# Side-chain swaps in a nanobody against a Flavobacterium choice-of-anchor D protein

A polar, acid-rich surface is hard to grip, because water already satisfies the groups that a binder must bury. This site on a choice-of-anchor D domain-containing protein from Flavobacterium poses that problem: its strands and loops display carboxylates and hydroxyls, interspersed with lysines and a few hydrophobic side chains.

Target sequence: MVQSGFVSLPFTEDDSTTIEDVTSLTISNYGTTALTVSVNGVPRTVPAFNADIGVPFGSFNIPGDGTATAKLEIKFAFVGGTGNAILDYRKLIHPLNC

Starting nanobody (VHH): EVQLVESGGGLVKPGGSLRLSCAASGFTISGYYLAWFRQAPGKEREFVSAILGEGDTFYADSVKGRFTISRDNAKNSLYLQMNSLRAEDTAVYYCAAAESVSGSARRQENYDYWGQGTLVTVSS

Folding the sequences together gives this model.
Amino acid sequence: MVQSGFVSLPFTEDDSTTIEDVTSLTISNYGTTALTVSVNGVPRTVPAFNADIGVPFGSFNIPGDGTATAKLEIKFAFVGGTGNAILDYRKLIHPLNC
Amino acid sequence: EVQLVESGGGLVKPGGSLRLSCAASGFTISGYYLAWFRQAPGKEREFVSAILGEGDTFYADSVKGRFTISRDNAKNSLYLQMNSLRAEDTAVYYCAAAESVSGSARRQENYDYWGQGTLVTVSS
């Protein structure tokens, strides 16, 4: 039996974290300035929300494929050095051996 | 045994440059979070810079554009090039390492291995 956990981590300034046993993730930019997210050293832009021109808050998503897991090193770089982003991810949880 | 040994600290005049080195032994630095922290007299230890396993870097705002972190996997060493030094950069500089960082890489409690520190004094 495979069980799944959920973790949510907020980031408000340039930073980094390592997440393990990851099956899927979403990074959402709720701030007003652009965010560059690097995953294992490869950058992409997560745009800021702007309702005036029809741009919803940006997100970056790695959808799950069932049982495959990853170890990911994630860097957050905000334009201006501060912002408001949330990392949400699912991970495998192994049940206790009883 | 894991060891981190800093060197290269000293006295330098404002506007000057200094390069710190951190030699690692007992593990291979490839793939590790490596960081520099500093502690000024009477202050808490603060984050300076980090270099990630893939080579990405980030810096405290107070040192951006002046300091450059780098590493040399062949020499198993971490470096901090400090340019345009100011009096407020005076501190004991520590190198730190962790195989992974859960949470924030800016927090000293998330690093497992520490050097003894090297003193940098910026004074006229």
């Amino acid at each position: 039996m495979v069980q799944s956990g959920f973790v949510s981590l907020p980031f408000t300034e340039d930073d980094s974290t390592t997440i393990e046993d990851v099956t899927s993730l979403t990074i959402s930019n709720y701030g007003t300035t652009a965010l560059t997210v690097s995953v294992n050293g490869v950058p992409r832009t997560v745009p800021a929300f702007n309702a005036d021109i029809g741009v919803p808050f940006g997100s970056f998503n790695i959808p799950g494929d069932g049982t495959a897991t990853a170890k990911l090193e994630i860097k957050f770089a905000f334009v201006g050095g501060t912002g408001n982003a949330i990392l949400d991810y699912r991970k495998l949880i192994h049940p206790l051996n009883c | 045994e894991v060891q981190l040994v800093e060197s290269g600290g000293g006295l330098v005049k404002p506007g000057g440059s200094l390069r710190l080195s951190c030699a690692a032994s007992g593990f291979t630095i490839s793939g590790y979070y490596l960081a520099w922290f500093r502690q000024a007299p009477g202050k808490e230890r603060e984050f300076v810079s980090a270099i990630l396993g893939e080579g990405d870097t980030f810096y405290a705002d107070s040192v951006k554009g002046r300091f450059t972190i780098s590493r040399d996997n062949a020499k198993n060493s971490l470096y901090l090039q400090m340019n345009s030094l100011r009096a407020e950069d005076t501190a004991v500089y520590y190198c730190a390492a962790a195989e992974s960082v859960s949470g924030s890489a800016r927090r000293q409690e998330n690093y497992d291995y520490w050097g003894q520190g090297t003193l940098v004094t910026v004074s006229s």

Every structure and every effect on binding here is a computed prediction, not a measurement. Numbering runs sequentially along each chain, following no antibody scheme.

At the start, the binder's CDR3 loop follows target residues E13 to T18, CDR1 meets the same stretch, and CDR2 reaches across to target E73 and K75. Each mutant is made from and compared with the baseline, the best design so far.

## 1. E54N and G103L

With E54N and G103L in place, the binder is predicted to hold the target more loosely, so the baseline stays. Beforehand, CDR2 residue E54 lies near the like-charged target E73, and the backbone of CDR3 residue G103 hydrogen-bonds to target T17. Removing the charge ought to ease repulsion, but the mutant cannot be placed reliably, leaving the loss unexplained.

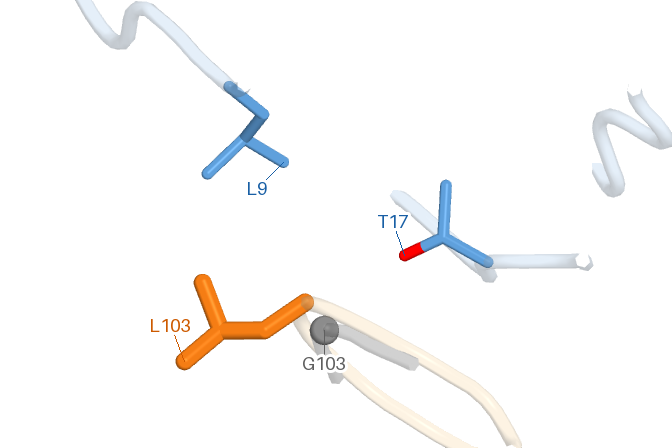
G103L beside target L9 and T17, with the old residue gray, the new orange and the target's residues blue. Throughout, dashed lines are the polar contacts of just the one model drawn; the text follows the consensus of the predictions, so the two can differ.

## 2. F58W and S104Q

In this binder, F58W with S104Q sharply reduces predicted binding, and neither is kept. F58 in CDR2 rests against target D15 and S16, while S104 in CDR3 hydrogen-bonds to D15. Both replacements are larger and may crowd this strand, although no dependable binding geometry emerges to show it.

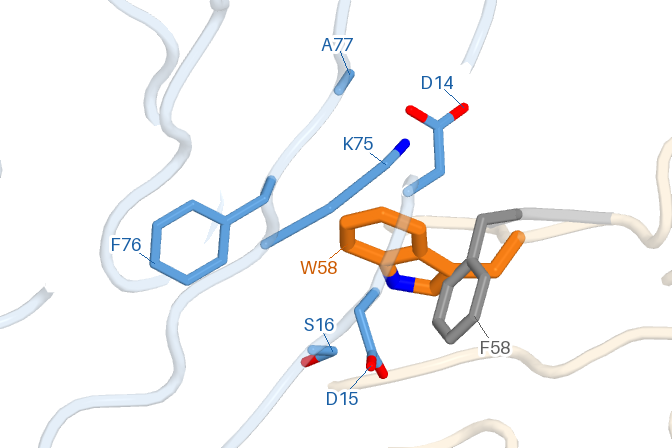
F58W laid onto the baseline pose, near target D14, D15, S16 and K75.

## 3. F58Y and R106K

Binding after F58Y and R106K is computed to be weaker, and the baseline stands. The first swap adds a hydroxyl to the ring lying against target D15 and S16. The second replaces a CDR3 arginine that touches target E13 and D15 and hydrogen-bonds to the D14 backbone. Lysine keeps the charge with fewer hydrogen-bond donors, but the mutant's placement is too uncertain to assign blame.

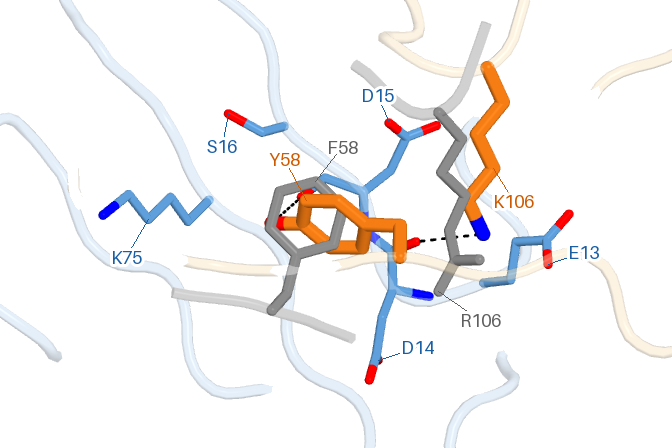
R106K and F58Y with target E13, D14, D15, S16 and K75.

## 4. A105I

If A105I is introduced, the predicted verdict is improvement, and this mutant becomes the baseline. Like alanine, isoleucine at this CDR3 position touches target S16 and hydrogen-bonds through its backbone to target D15 and the S16 backbone. Meanwhile, binder Y33 loses hydrogen bonds to target S16 and the T17 and T18 backbones. These contacts do not explain the gain.

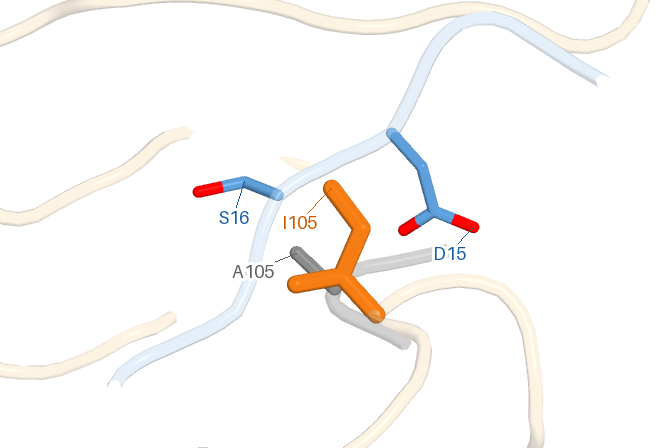
A105I beside target D15 and S16.

## 5. E54L and I105L

Our model suggests that E54L with I105L hinders recognition, so the pair is dropped. Binder L54 exchanges the repulsion with target E73 for contact with target loop residue N40. Binder L105 retains the backbone hydrogen bonds and now leans on target D15 as well as S16. Neither change looks harmful, and the cause remains unclear.

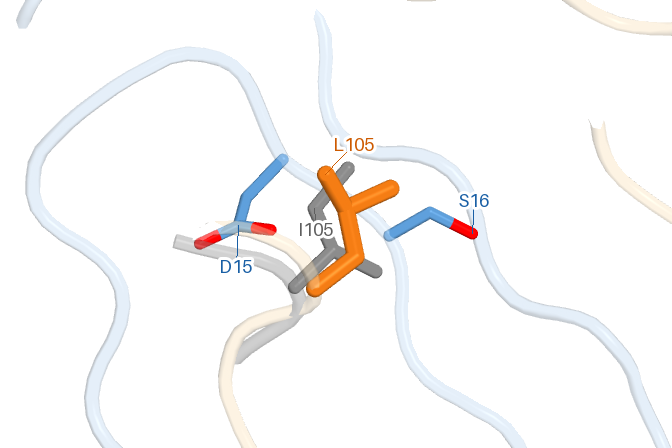
I105L beside target D15 and S16.

## 6. D56Q and S102Y

Once D56Q and S102Y are made, the binder is expected to bind far more loosely, and the baseline holds. In that baseline, CDR2 residue D56 forms a salt bridge with target K75, while CDR3 residue S102 only grazes target T17, T18, I19 and Y89. The mutant has no trustworthy pose. Either the lost charge pair or the added aromatic bulk could be responsible.

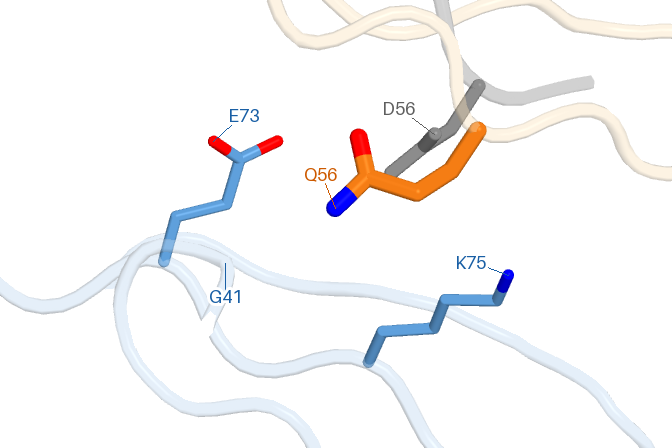
D56Q with target G41, E73 and K75.

## 7. L52S and E54L

In this binder, L52S with E54L boosts predicted binding, and both CDR2 swaps join the baseline. L52 only brushes target S16, whereas S52 hydrogen-bonds to target E73. L54 sheds the negative charge, lies against target N40 and E73, and offers E73 a backbone hydrogen bond. Binder Y33 also regains its bonds to target S16 and the T17 backbone. Together, the swaps plausibly suit the E73 carboxylate by supplying donors and removing a repelling neighbor.

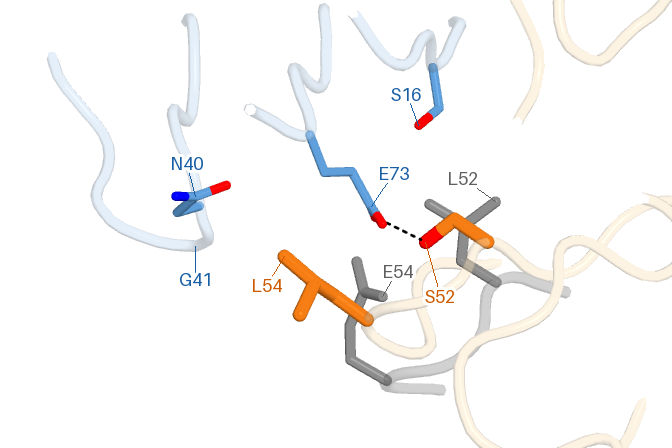
E54L and L52S with target S16, N40, G41 and E73.

## 8. Y33Q and G103Y

Predicted binding after Y33Q and G103Y is reduced, so neither carries forward. In CDR1, Y33 hydrogen-bonds to target S16, T18 and the T17 backbone, while Q33 scarcely reaches target T18 and E73. Binder Y103 gains hydrophobic contact with target L9 and F11 and a bond to the P10 backbone. However, binder G53 and L54 lose their backbone bonds to target E73, which may outweigh those additions.

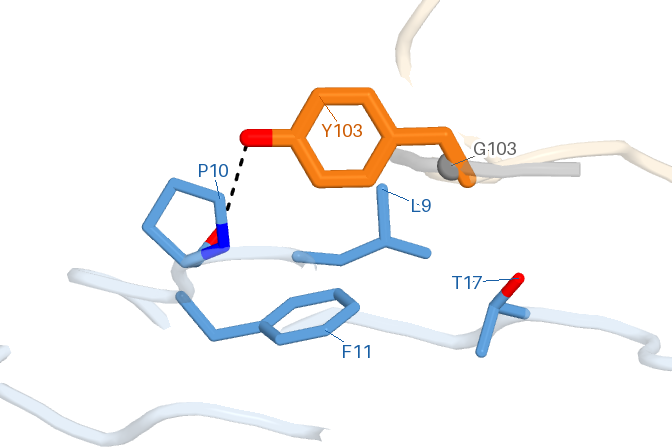
G103Y with target L9, P10, F11 and T17.

## 9. D56Q and I105L

If D56Q and I105L are introduced, the computed verdict is severe impairment, and the baseline is retained. Glutamine cannot preserve the salt bridge to target K75, and leucine reshapes the side chain lying against target D15 and S16. No reliable complex emerges. A second large loss involving D56Q points toward the charge, but neither swap is tested alone.

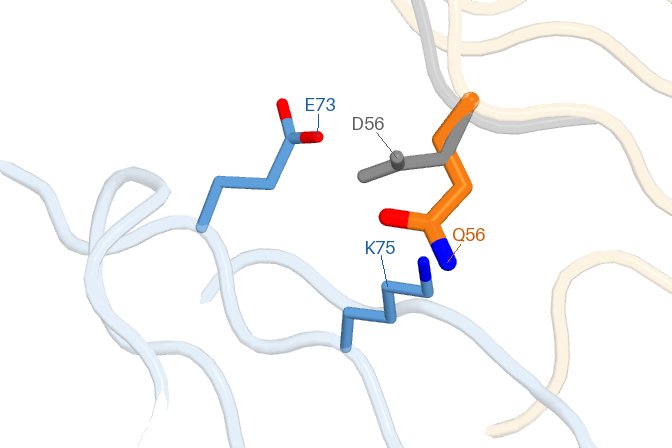
D56Q laid onto the baseline pose, near target E73 and K75.

## 10. Y33H and G103F

Our model suggests that Y33H with G103F weakens recognition, and both are set aside. Binder H33 trades tyrosine's bonds along target S16 to T18 for one to E73, while binder F103 meets target L9 and keeps its backbone bond to T17. Binder S52, G53 and L54 all lose their hydrogen bonds to target E73. As in mutant 8, disturbing CDR2 may cost more than the new aromatic contact returns.

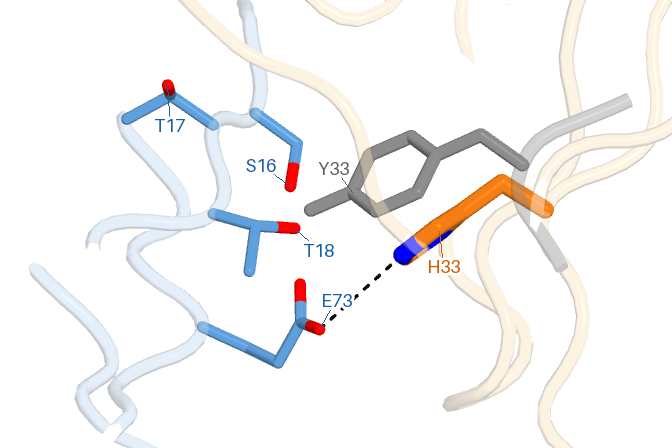
Y33H with target S16, T17, T18 and E73.

## 11. Y33T

Once Y33T is made, the binder is predicted to bind about as before, so the baseline keeps tyrosine. Threonine gives up the hydrogen bonds to target S16, T17 and T18 and only skims T18. Elsewhere, the backbone of binder E99 gains a bond to target K71. Tyrosine's network therefore appears dispensable, or at least replaceable.

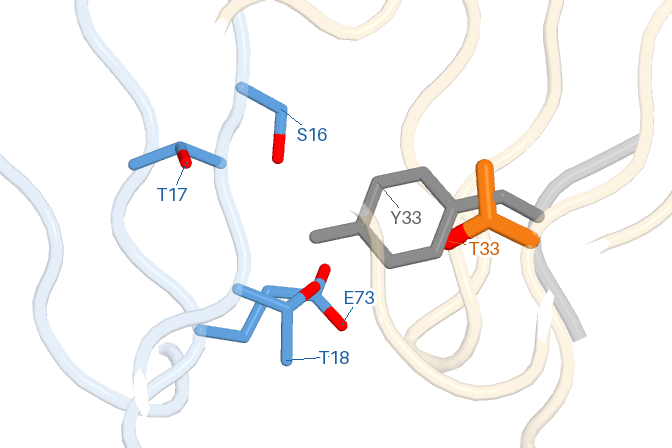
Y33T with target S16, T17, T18 and E73.

## 12. G53Y and I105R

In this binder, G53Y with I105R greatly reduces modelled binding, and the pair is discarded. The G53 backbone normally bonds to target E73, and I105 sits against target D15 and S16. The mutant's position on the target is unresolved. Tyrosine might distort CDR2, or arginine might fit poorly despite the acids nearby.

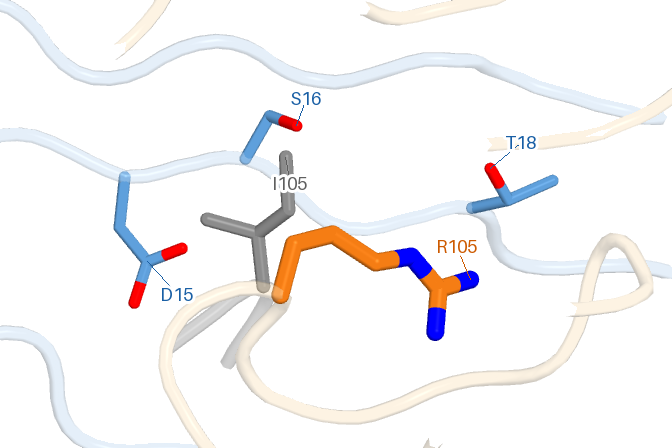
I105R with target D15, S16 and T18.

## 13. L54Y and S104N

Binding after L54Y and S104N is predicted to be much weaker, leaving the baseline in place. Binder Y54 preserves leucine's contacts and adds target G41. Binder N104, however, loses serine's hydrogen bond to target D15, and neighboring I105 loses both its side-chain contacts and its backbone pairing with target S16. This suggests that CDR3 loosens from the strand, though Y54 may contribute.

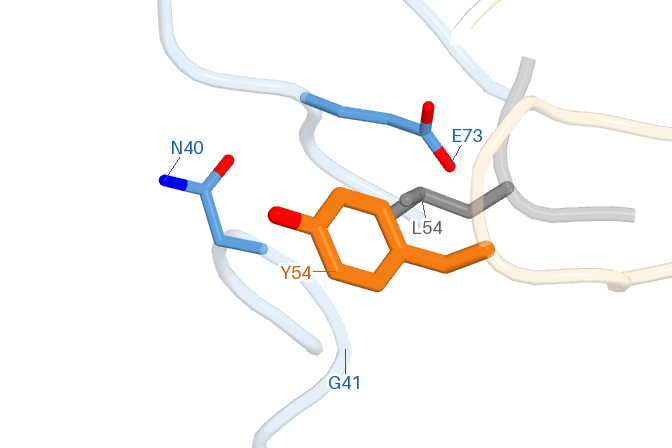
L54Y with target N40, G41 and E73.

## 14. I105A

If I105A is introduced, the predicted verdict is essentially no change, and I105 stays. Alanine gives up side-chain contact with target D15 but still touches S16 and keeps the backbone bonds to both. The advantage of isoleucine in mutant 4 thus seems to depend on context, fading once CDR2 carries S52 and L54.

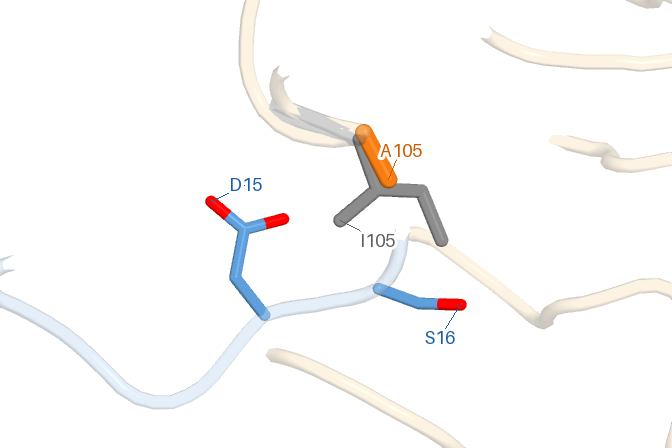
I105A beside target D15 and S16.

## 15. L54Y and S104Y

Our model suggests that L54Y with S104Y strongly hinders recognition, so neither is adopted. Large rings replace the leucine against target N40 and E73 and the serine bonded to target D15, and the resulting complex is too uncertain to interpret. Every mutant that enlarges S104 fares far worse, hinting at limited room, but each carries a second swap.

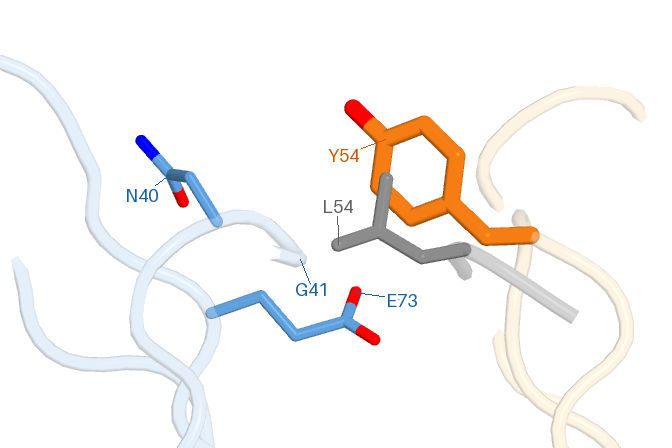
L54Y laid onto the baseline pose, near target N40, G41 and E73.

## 16. Y33N and V101I

With Y33N and V101I in place, the binder is predicted to hold the target more tightly, and both enter the baseline. Binder N33 keeps the hydrogen bond to target T18, while I101 in CDR3 preserves valine's backbone bonds to target T17 and T18. Nearby, binder E99 gains a salt bridge with target K71 and binder S102 a hydrogen bond to target Y89, although S100 and I105 lose some packing. A subtle repositioning of CDR3 may explain the gain, which neither swap can claim alone.

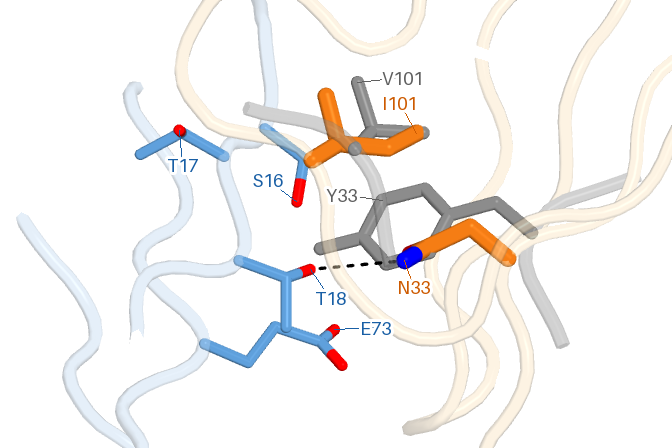
Y33N and V101I with target S16, T17, T18 and E73.

## 17. F58N

In this binder, F58N sharply reduces predicted binding, so phenylalanine remains. Its ring covers target D14, D15 and S16, which asparagine hardly reaches. The losses spread: binder G53 no longer bonds to target E73, and the salt bridges from binder D56 and E99 to target K75 and K71 disappear. This lone swap suggests that a broad ring, even against polar residues, steadies the wider interface.

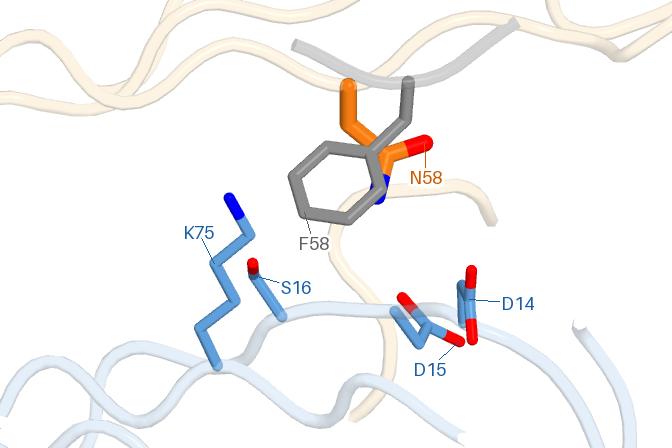
F58N with target D14, D15, S16 and K75.

## The resulting design and what the target favors

The best design overall is mutant 16, which carries Y33N, L52S, E54L, V101I and A105I. Its predicted binding is far better than that of the start, and its interface is modelled with confidence.

Final sequence: EVQLVESGGGLVKPGGSLRLSCAASGFTISGYNLAWFRQAPGKEREFVSAISGLGDTFYADSVKGRFTISRDNAKNSLYLQMNSLRAEDTAVYYCAAAESISGSIRRQENYDYWGQGTLVTVSS

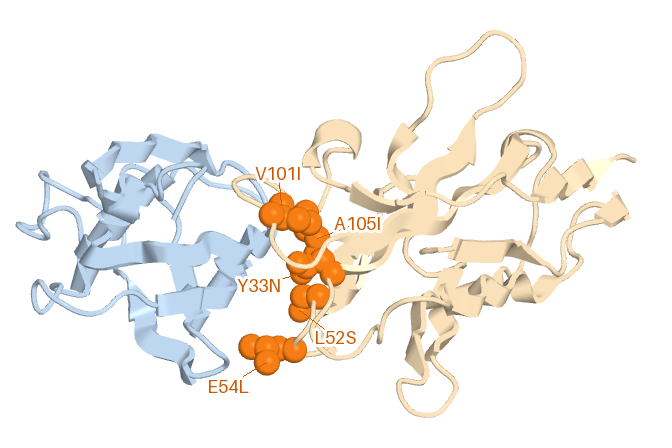
The whole final complex, with the target pale blue, the binder pale orange and side chains that differ from the start as orange spheres.

The predictions favor a CDR3 that follows target D15 to T18 through backbone hydrogen bonds from binder positions 101, 103 and 105. The best design has isoleucine at 101, glycine at 103 and a small hydroxyl at 104, while alanine and isoleucine serve similarly at 105 once CDR2 is improved. Salt bridges flank this core, joining binder D56, E99 and R106 to target K75, K71 and E13, respectively.

In CDR2, the favored arrangement surrounds target E73 with a small donor at 52, glycine at 53 and leucine in place of an acid at 54. Phenylalanine at 58 has the clearest individual support. CDR1 position 33 needs no ring, and a compact polar residue that reaches target T18 is sufficient.

The predictions argue against trading the ring at 58 for a small polar group. Less certainly, because the evidence comes from paired swaps, they also disfavor neutralizing D56, enlarging G53, G103 or S104, and gaining peripheral hydrophobic contacts at the expense of the hydrogen bonds to target E73.